# Shaping a nanobody against a UbiX flavin prenyltransferase

An aspartate on a loop of the *Desulfovibrio* UbiX family flavin prenyltransferase sits beside two alanine-rich helices, placing a negative charge next to a largely nonpolar surface. This was the site addressed by a 115-residue nanobody. All structures and binding outcomes described here were computed, not measured.

Target sequence: MKRIIVGVSGASGMPLALCLLRHLAALPDVESHLILSPGAHAVLEAECGLAPSALHALADVSHDAACLGAAPASGSWQHDGMVVCPCSMSSLASIATGAGTNLLHRAADVTLKERRPLFLVPREIPLSRIHPRNTLWASEA

Starting nanobody: QVQLQESGGGLVQPGGSLRLSCAASGSSISGMVAGWYRQPPGKQREWVATITKLDNIHYADSVKGRFAISRDNAKNTVYLQMNDLKPEDTAVYYCNAYNLEDDSWGQGTQVTVSS

Predicted starting complex, target first:
Amino acid sequence: MKRIIVGVSGASGMPLALCLLRHLAALPDVESHLILSPGAHAVLEAECGLAPSALHALADVSHDAACLGAAPASGSWQHDGMVVCPCSMSSLASIATGAGTNLLHRAADVTLKERRPLFLVPREIPLSRIHPRNTLWASEA
Amino acid sequence: QVQLQESGGGLVQPGGSLRLSCAASGSSISGMVAGWYRQPPGKQREWVATITKLDNIHYADSVKGRFAISRDNAKNTVYLQMNDLKPEDTAVYYCNAYNLEDDSWGQGTQVTVSS
């Protein structure tokens, strides 16, 4: 049984998050763990017309982003990788600096420190912004 | 390939109860993600309840505390127990079950809650 953490942050791309969670739910050897950031609530409603409970229903286990004592915050709790999809620019910055304040950021920090795979999936970089390192920098860490 | 057949719908008074059944054939529903959806008259299909491959259970806020989803692997059947029914629960109810290979829907069963 592989444990995969899925972080969903406040960025465009909620249909991709739904697709990912649905796909993981279908894998017999995967236990999915959802952390939904507070910033994701409005984007989920705007893009999909869904309440947070609809995402929680696709995960095997859901963790409250405010609960810093939850298992994903501990390096001794064994997991096999983490995906942040979509990854907002603020979450990317928080993960990159280690200055995270919620469980999603803490779980990513633990994933990096324990040298487990971490994938950050940004939606799109606007043509007026040139931050290609934000997308690549976290995947290189 | 899994095939799904809903049954148990009907006309019921407000406050009444119904139990929907979703009988699966062709493949086992064990280890599949199963759920119930409904389509109210003139509206889009909406999610009602899910039972995951690990038997974790989730409900839409509108039905939480009144509906109960369950799975009987021996009978290859998913159930939706609906209690304290309200007129707004009137809809065609659909069963869905999926894994990597299958994503199947039943034909639907009508539930009408009318005073």

Residues are numbered sequentially along each chain, without antibody-specific numbering. Each step mutated the template, meaning the best design so far, and was compared with it.

## CDR3 and the Arg22 helix

Step 1, Asn99→Val + Leu100→Tyr, was predicted to weaken binding. In the template, CDR3 residue Leu100 rested against target Ala26 and Leu27, while Asn99 only grazed Ala26. The variant could not be placed reliably, so neither mutation could be singled out.

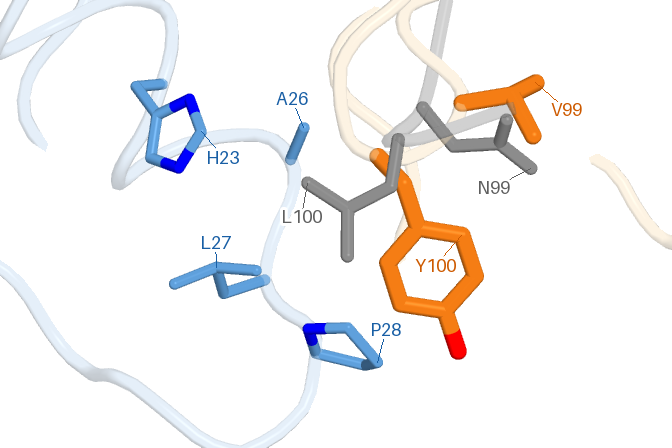
Asn99→Val + Leu100→Tyr near target Ala26 and Leu27, with old side chains gray, new ones orange and target residues blue. Here and below, any dashes link polar atoms that lie close in one sampled model; some don't hold up in repeat predictions, and the text doesn't count them.

Tyr98→Phe, in step 2, left predicted binding essentially unchanged. Tyrosine lay against target Arg22 and Ala26, and phenylalanine kept those contacts and added Ala25. The hydroxyl seemed dispensable, but the template retained Tyr98.

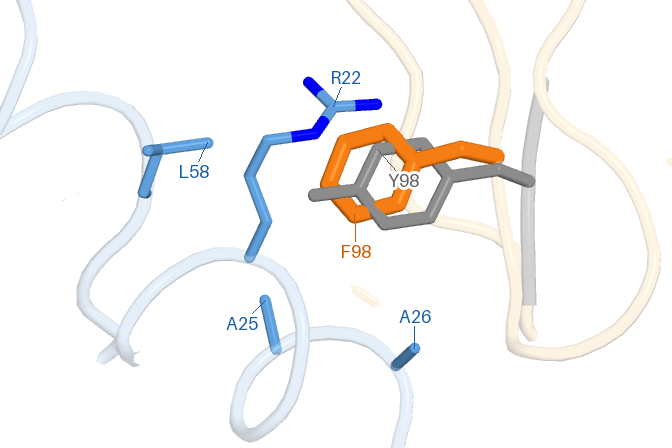
Tyr98→Phe beside target Arg22, Ala25, Ala26 and Leu58.

## CDR1, CDR2 and the surface around Asp60

Step 3 combined Lys53→Leu + Tyr98→Gln and was predicted to weaken binding greatly. CDR2 residue Lys53 had formed a salt bridge with target Asp60 and hydrogen bonds to the backbone of Leu24, Ala25 and Val30. Leucine's side chain can do neither, and glutamine removed the ring at 98. Either loss might explain why no dependable binding geometry emerged.

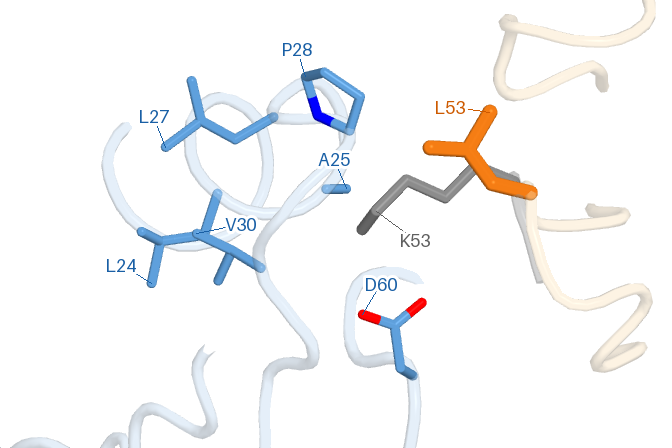
Lys53→Leu laid onto the earlier design's pose, among target Leu24, Ala25, Val30 and Asp60.

In step 4, Val33→Phe + Leu54→Phe was predicted to strengthen binding. Val33, in CDR1, had touched only target Ala25, whereas Phe33 also reached Leu58 and Ala59. In CDR2, Phe54 kept leucine's contacts with target Glu31 and Asp60 and spread onto Met1, Asp29 and Val30.

Binder Thr50 also gained a hydrogen bond to the backbone of target Ala57, and Tyr98 reached Ala25, although binder His58 lost its contact with Ala57. The broad rings probably covered surface that the smaller side chains had left open, but their shares of the gain could not be separated. This variant became the template.

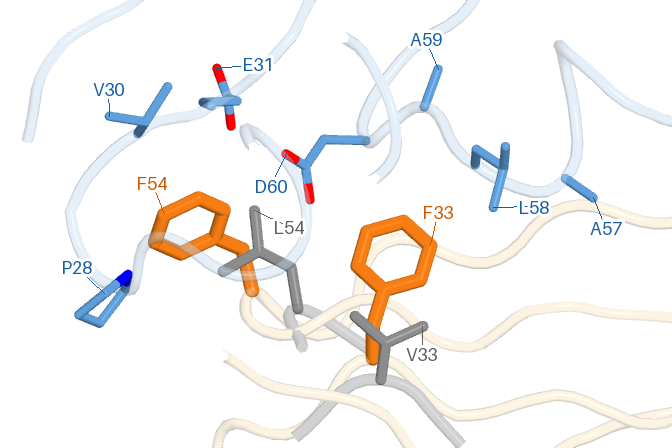
Val33→Phe + Leu54→Phe with target Val30, Glu31, Leu58, Ala59 and Asp60.

Weaker binding was predicted for step 5, Thr50→Gln. This CDR2 position still touched target Ala57 but lost the backbone hydrogen bond. Glutamine is polar too, but its longer side chain probably put the donor group in the wrong place.

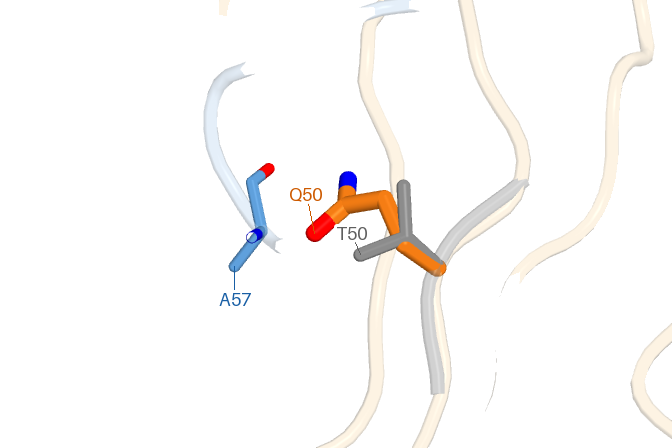
Thr50→Gln beside target Ala57, with the old binder laid onto the new pose.

Step 6, Phe33→Val + Phe54→Met, was predicted to weaken binding sharply. It removed the rings covering target Ala25, Leu58 and Ala59 and the patch around Val30, and left no trustworthy model of the complex. Since the starting design had tolerated Val33, methionine may have contributed, though it was not tested alone.

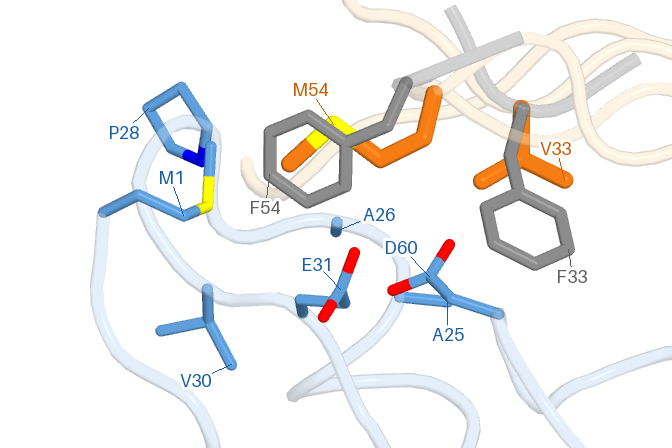
Phe33→Val + Phe54→Met near target Met1, Ala25, Val30, Glu31 and Asp60.

Phe33→Trp came in step 7 and was predicted to weaken binding. Tryptophan preserved the contacts with target Ala25, Leu58 and Ala59 and added a hydrogen bond to the Ala25 backbone, but binder Thr50 lost its bond to Ala57. The larger ring may have nudged the neighboring interface out of place. A new hydrogen bond has to be weighed against what it disturbs.

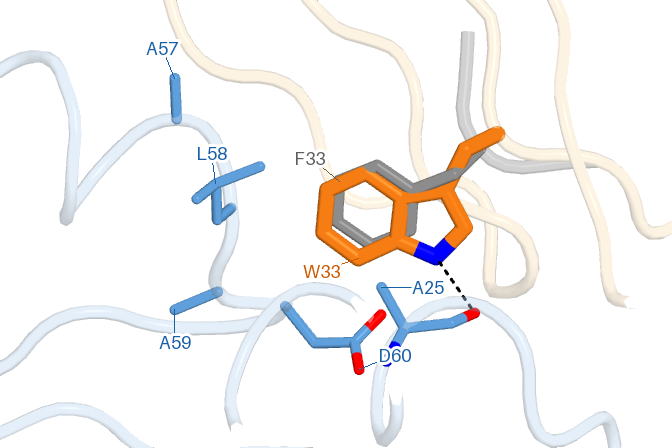
Phe33→Trp among target Ala25, Ala57, Leu58 and Ala59.

For step 8, Phe33→Val + Tyr98→Trp, the prediction was much weaker binding. Both original rings had touched target Ala25, and the variant's position was too uncertain to assign contacts. A larger ring at 98 evidently did not make up for a smaller residue at 33, and may have been harmful itself.

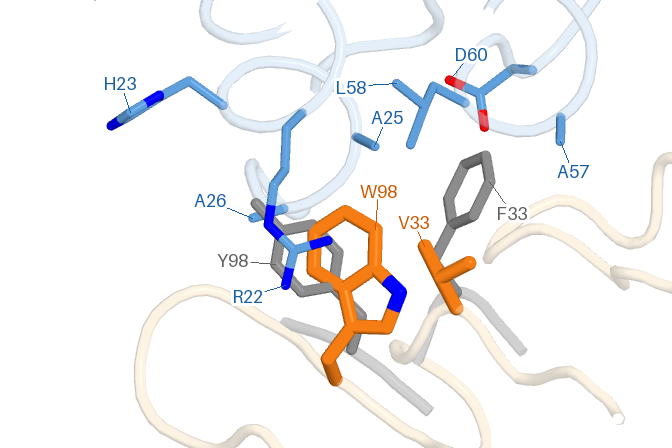
Phe33→Val + Tyr98→Trp near target Arg22, Ala25, Ala26 and Leu58.

Step 9, Thr50→Ala, was predicted to weaken binding. Alanine has no hydroxyl, and it hardly reached target Ala57, to which threonine had been hydrogen bonded. Binder Phe33 traded Ala59 for Ala57, and framework Trp47 lost target Ser53. As with glutamine, the missing bond was a likely cause.

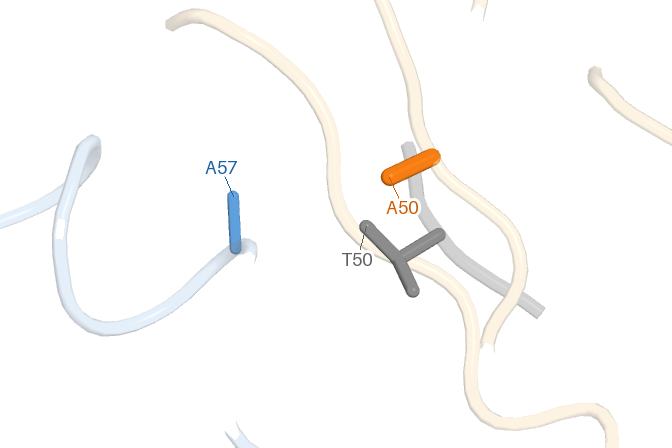
Thr50→Ala beside target Ala57.

Phe33→Lys + Asn99→Thr, step 10, was predicted to weaken binding severely, and no convincing arrangement was found. Asn99 had made little contact, while Phe33 had covered target Ala25, Leu58 and Ala59. Placing a charge on that nonpolar patch was a plausible cause, although the mutations were not separated.

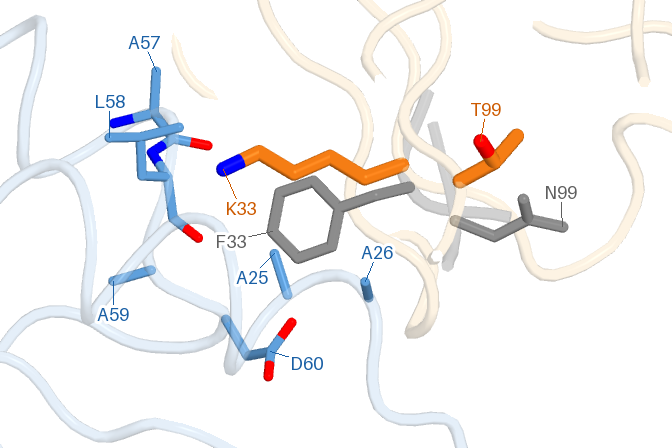
Phe33→Lys + Asn99→Thr near target Ala25, Ala26, Leu58 and Ala59.

In step 11, Lys53→Gln was predicted to weaken binding. A hydrogen bond to the backbone of target Leu27 replaced lysine's bonds to Leu24, Ala25 and Val30. The Asp60 salt bridge disappeared, as did packing against Ala25, Leu27 and Pro28. Backbone carbonyls at the end of a helix often welcome a positive charge, so lysine's length and ammonium group probably suited this spot better than a neutral amide.

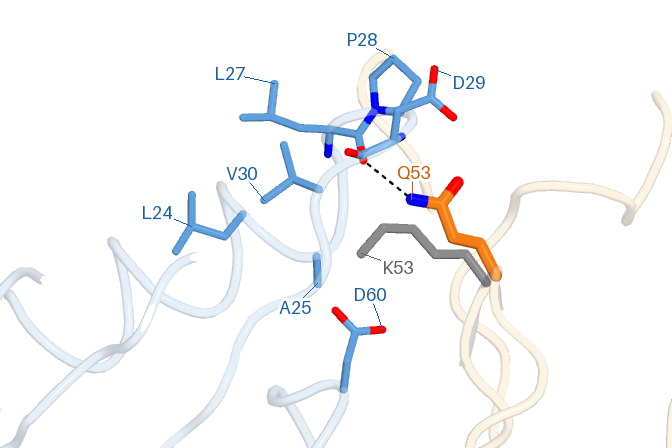
Lys53→Gln among target Leu24, Ala25, Leu27, Val30 and Asp60.

Much weaker binding was predicted when step 12 introduced Thr52→Gly. Threonine had leaned on target Asp60, and the glycine variant had no reliable placement. That modest contact hardly explained so large an effect. Glycine may also have loosened the CDR2 loop that presents Lys53 and Phe54.

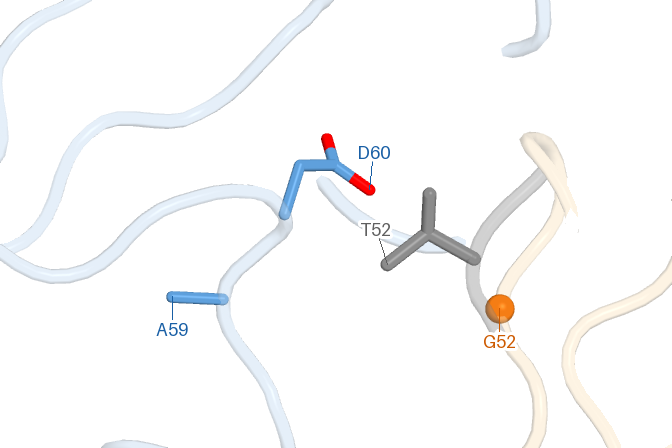
Thr52→Gly near target Ala59 and Asp60.

Step 13, Thr50→Phe, was predicted to weaken binding drastically, with no credible complex to inspect. Phenylalanine's side chain cannot reproduce threonine's hydrogen bond to target Ala57, and its bulk probably crowded the interface as well.

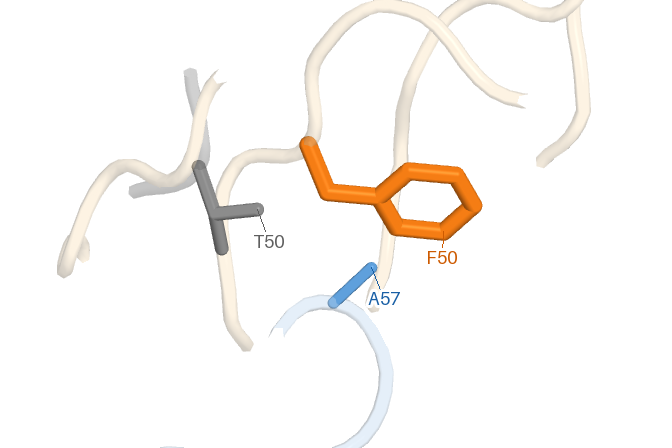
Thr50→Phe beside target Ala57.

## The Ala25 and Ala26 patch

Step 14 applied Tyr98→Phe to the template carrying Phe33 and Phe54, and was predicted to strengthen binding greatly. The ring kept target Arg22, Ala25 and Ala26 and now reached Leu58. Binder Phe33 gained target Ala57, and Trp47 gained His56. This variant became the template.

The same mutation had made no clear difference in step 2. Perhaps, with Phe33 already on Ala25 and Leu58, removing the hydroxyl let both rings settle into a continuous nonpolar cluster. A neutral mutation can be worth retesting once its surroundings change.

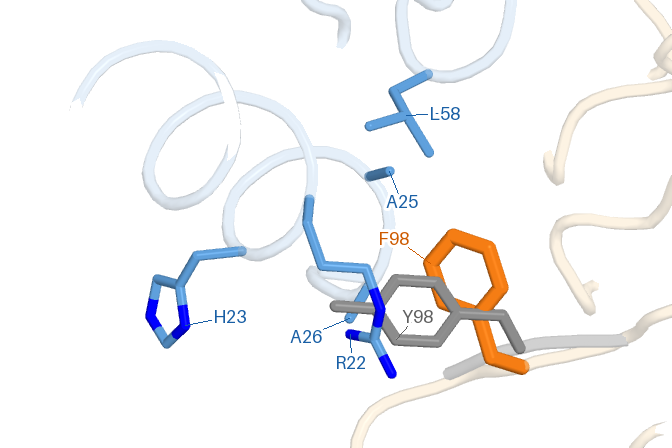
Tyr98→Phe with target Arg22, Ala25, Ala26 and Leu58.

Phe98→Asp, in step 15, was predicted to weaken binding substantially. Aspartate kept no consistent target contact, even with Arg22 nearby. Binder Phe33 exchanged Ala57 for Asp60, Trp47 lost His56, and Phe54 lost Asp29. The position seemed to need nonpolar coverage, while binder Asp103 already offered Arg22 a charged partner.

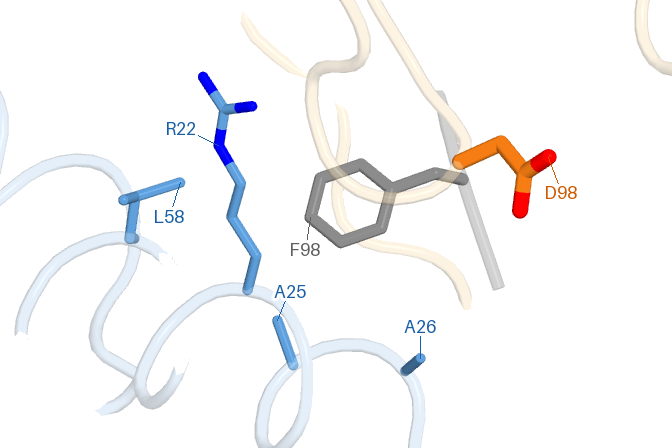
Phe98→Asp near target Arg22, Ala25, Ala26 and Leu58.

With Phe33→Ile in step 16, binding was predicted to weaken greatly. Isoleucine held on to target Ala25 but lost Ala57, Leu58 and Ala59, and binder Trp47 lost His56. This single mutation suggested that hydrophobicity was not enough: the side chain also had to span the two helices.

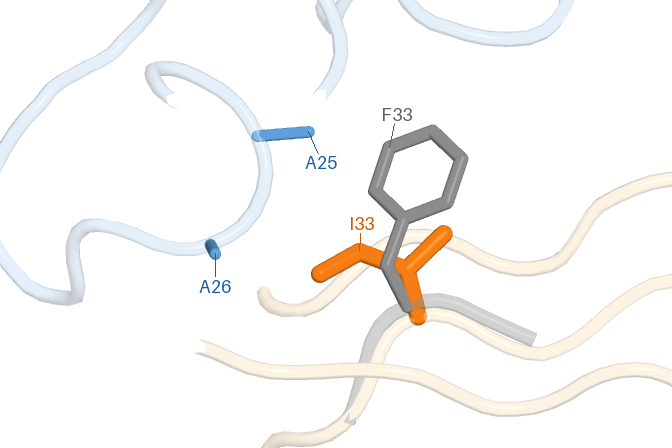
Phe33→Ile near target Ala25 and Ala26, with the old binder laid onto the new pose.

Step 17, Asn99→Lys + Leu100→Ile, was predicted to weaken binding considerably. Lys99, like asparagine, only brushed target Ala26, while Ile100 kept Ala26 but lost Leu27. Binder Phe33, Trp47 and Phe54 changed contacts as in step 15, suggesting a wider shift. Isoleucine's branching or lysine's charge could have been responsible.

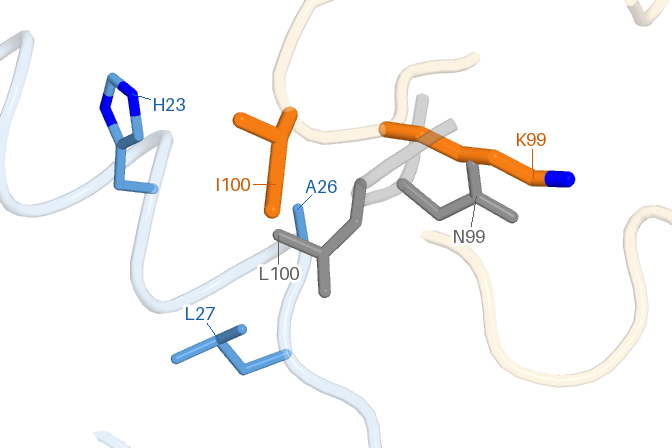
Asn99→Lys + Leu100→Ile near target His23, Ala26 and Leu27, with the old binder laid onto the new pose.

## The whole interface

The best design came from step 14 and carried Val33→Phe + Leu54→Phe + Tyr98→Phe. Its interface was modelled with confidence, and it was predicted to bind much more strongly than the starting nanobody.

Final nanobody: QVQLQESGGGLVQPGGSLRLSCAASGSSISGMFAGWYRQPPGKQREWVATITKFDNIHYADSVKGRFAISRDNAKNTVYLQMNDLKPEDTAVYYCNAFNLEDDSWGQGTQVTVSS

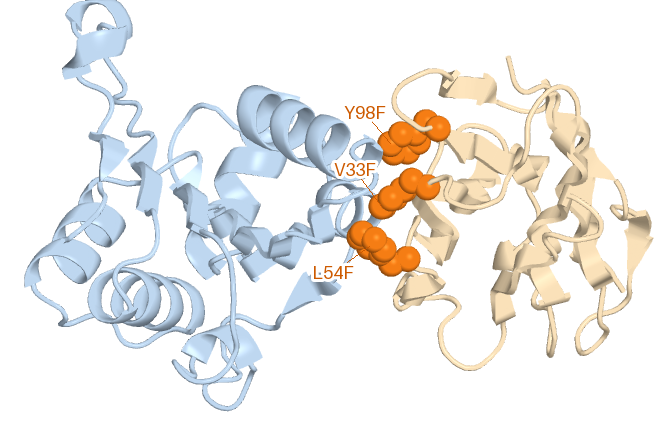
The final complex, with the target pale blue, the binder pale orange and side chains that differ from the start as orange spheres.

The predictions favored phenylalanine at binder positions 33 and 98, together covering target Ala25 and Leu58. Phe54, introduced only alongside Phe33, covered the patch around Val30. On the polar side, they favored Lys53 for Asp60 and the nearby backbone, Thr50 for the Ala57 backbone, and Thr52 against Asp60. Binder Trp47, Asn56, His58 and Asp103 contributed contacts but were never varied.

The predictions argued against isoleucine or tryptophan at 33, aspartate at 98, glycine at 52, glutamine at 53, and every replacement tried for Thr50. Both paired changes to Asn99 and Leu100 also fared poorly. Overall, they favored well-fitted nonpolar rings on the helices, flanked by polar side chains of just the length needed to reach the target's backbone.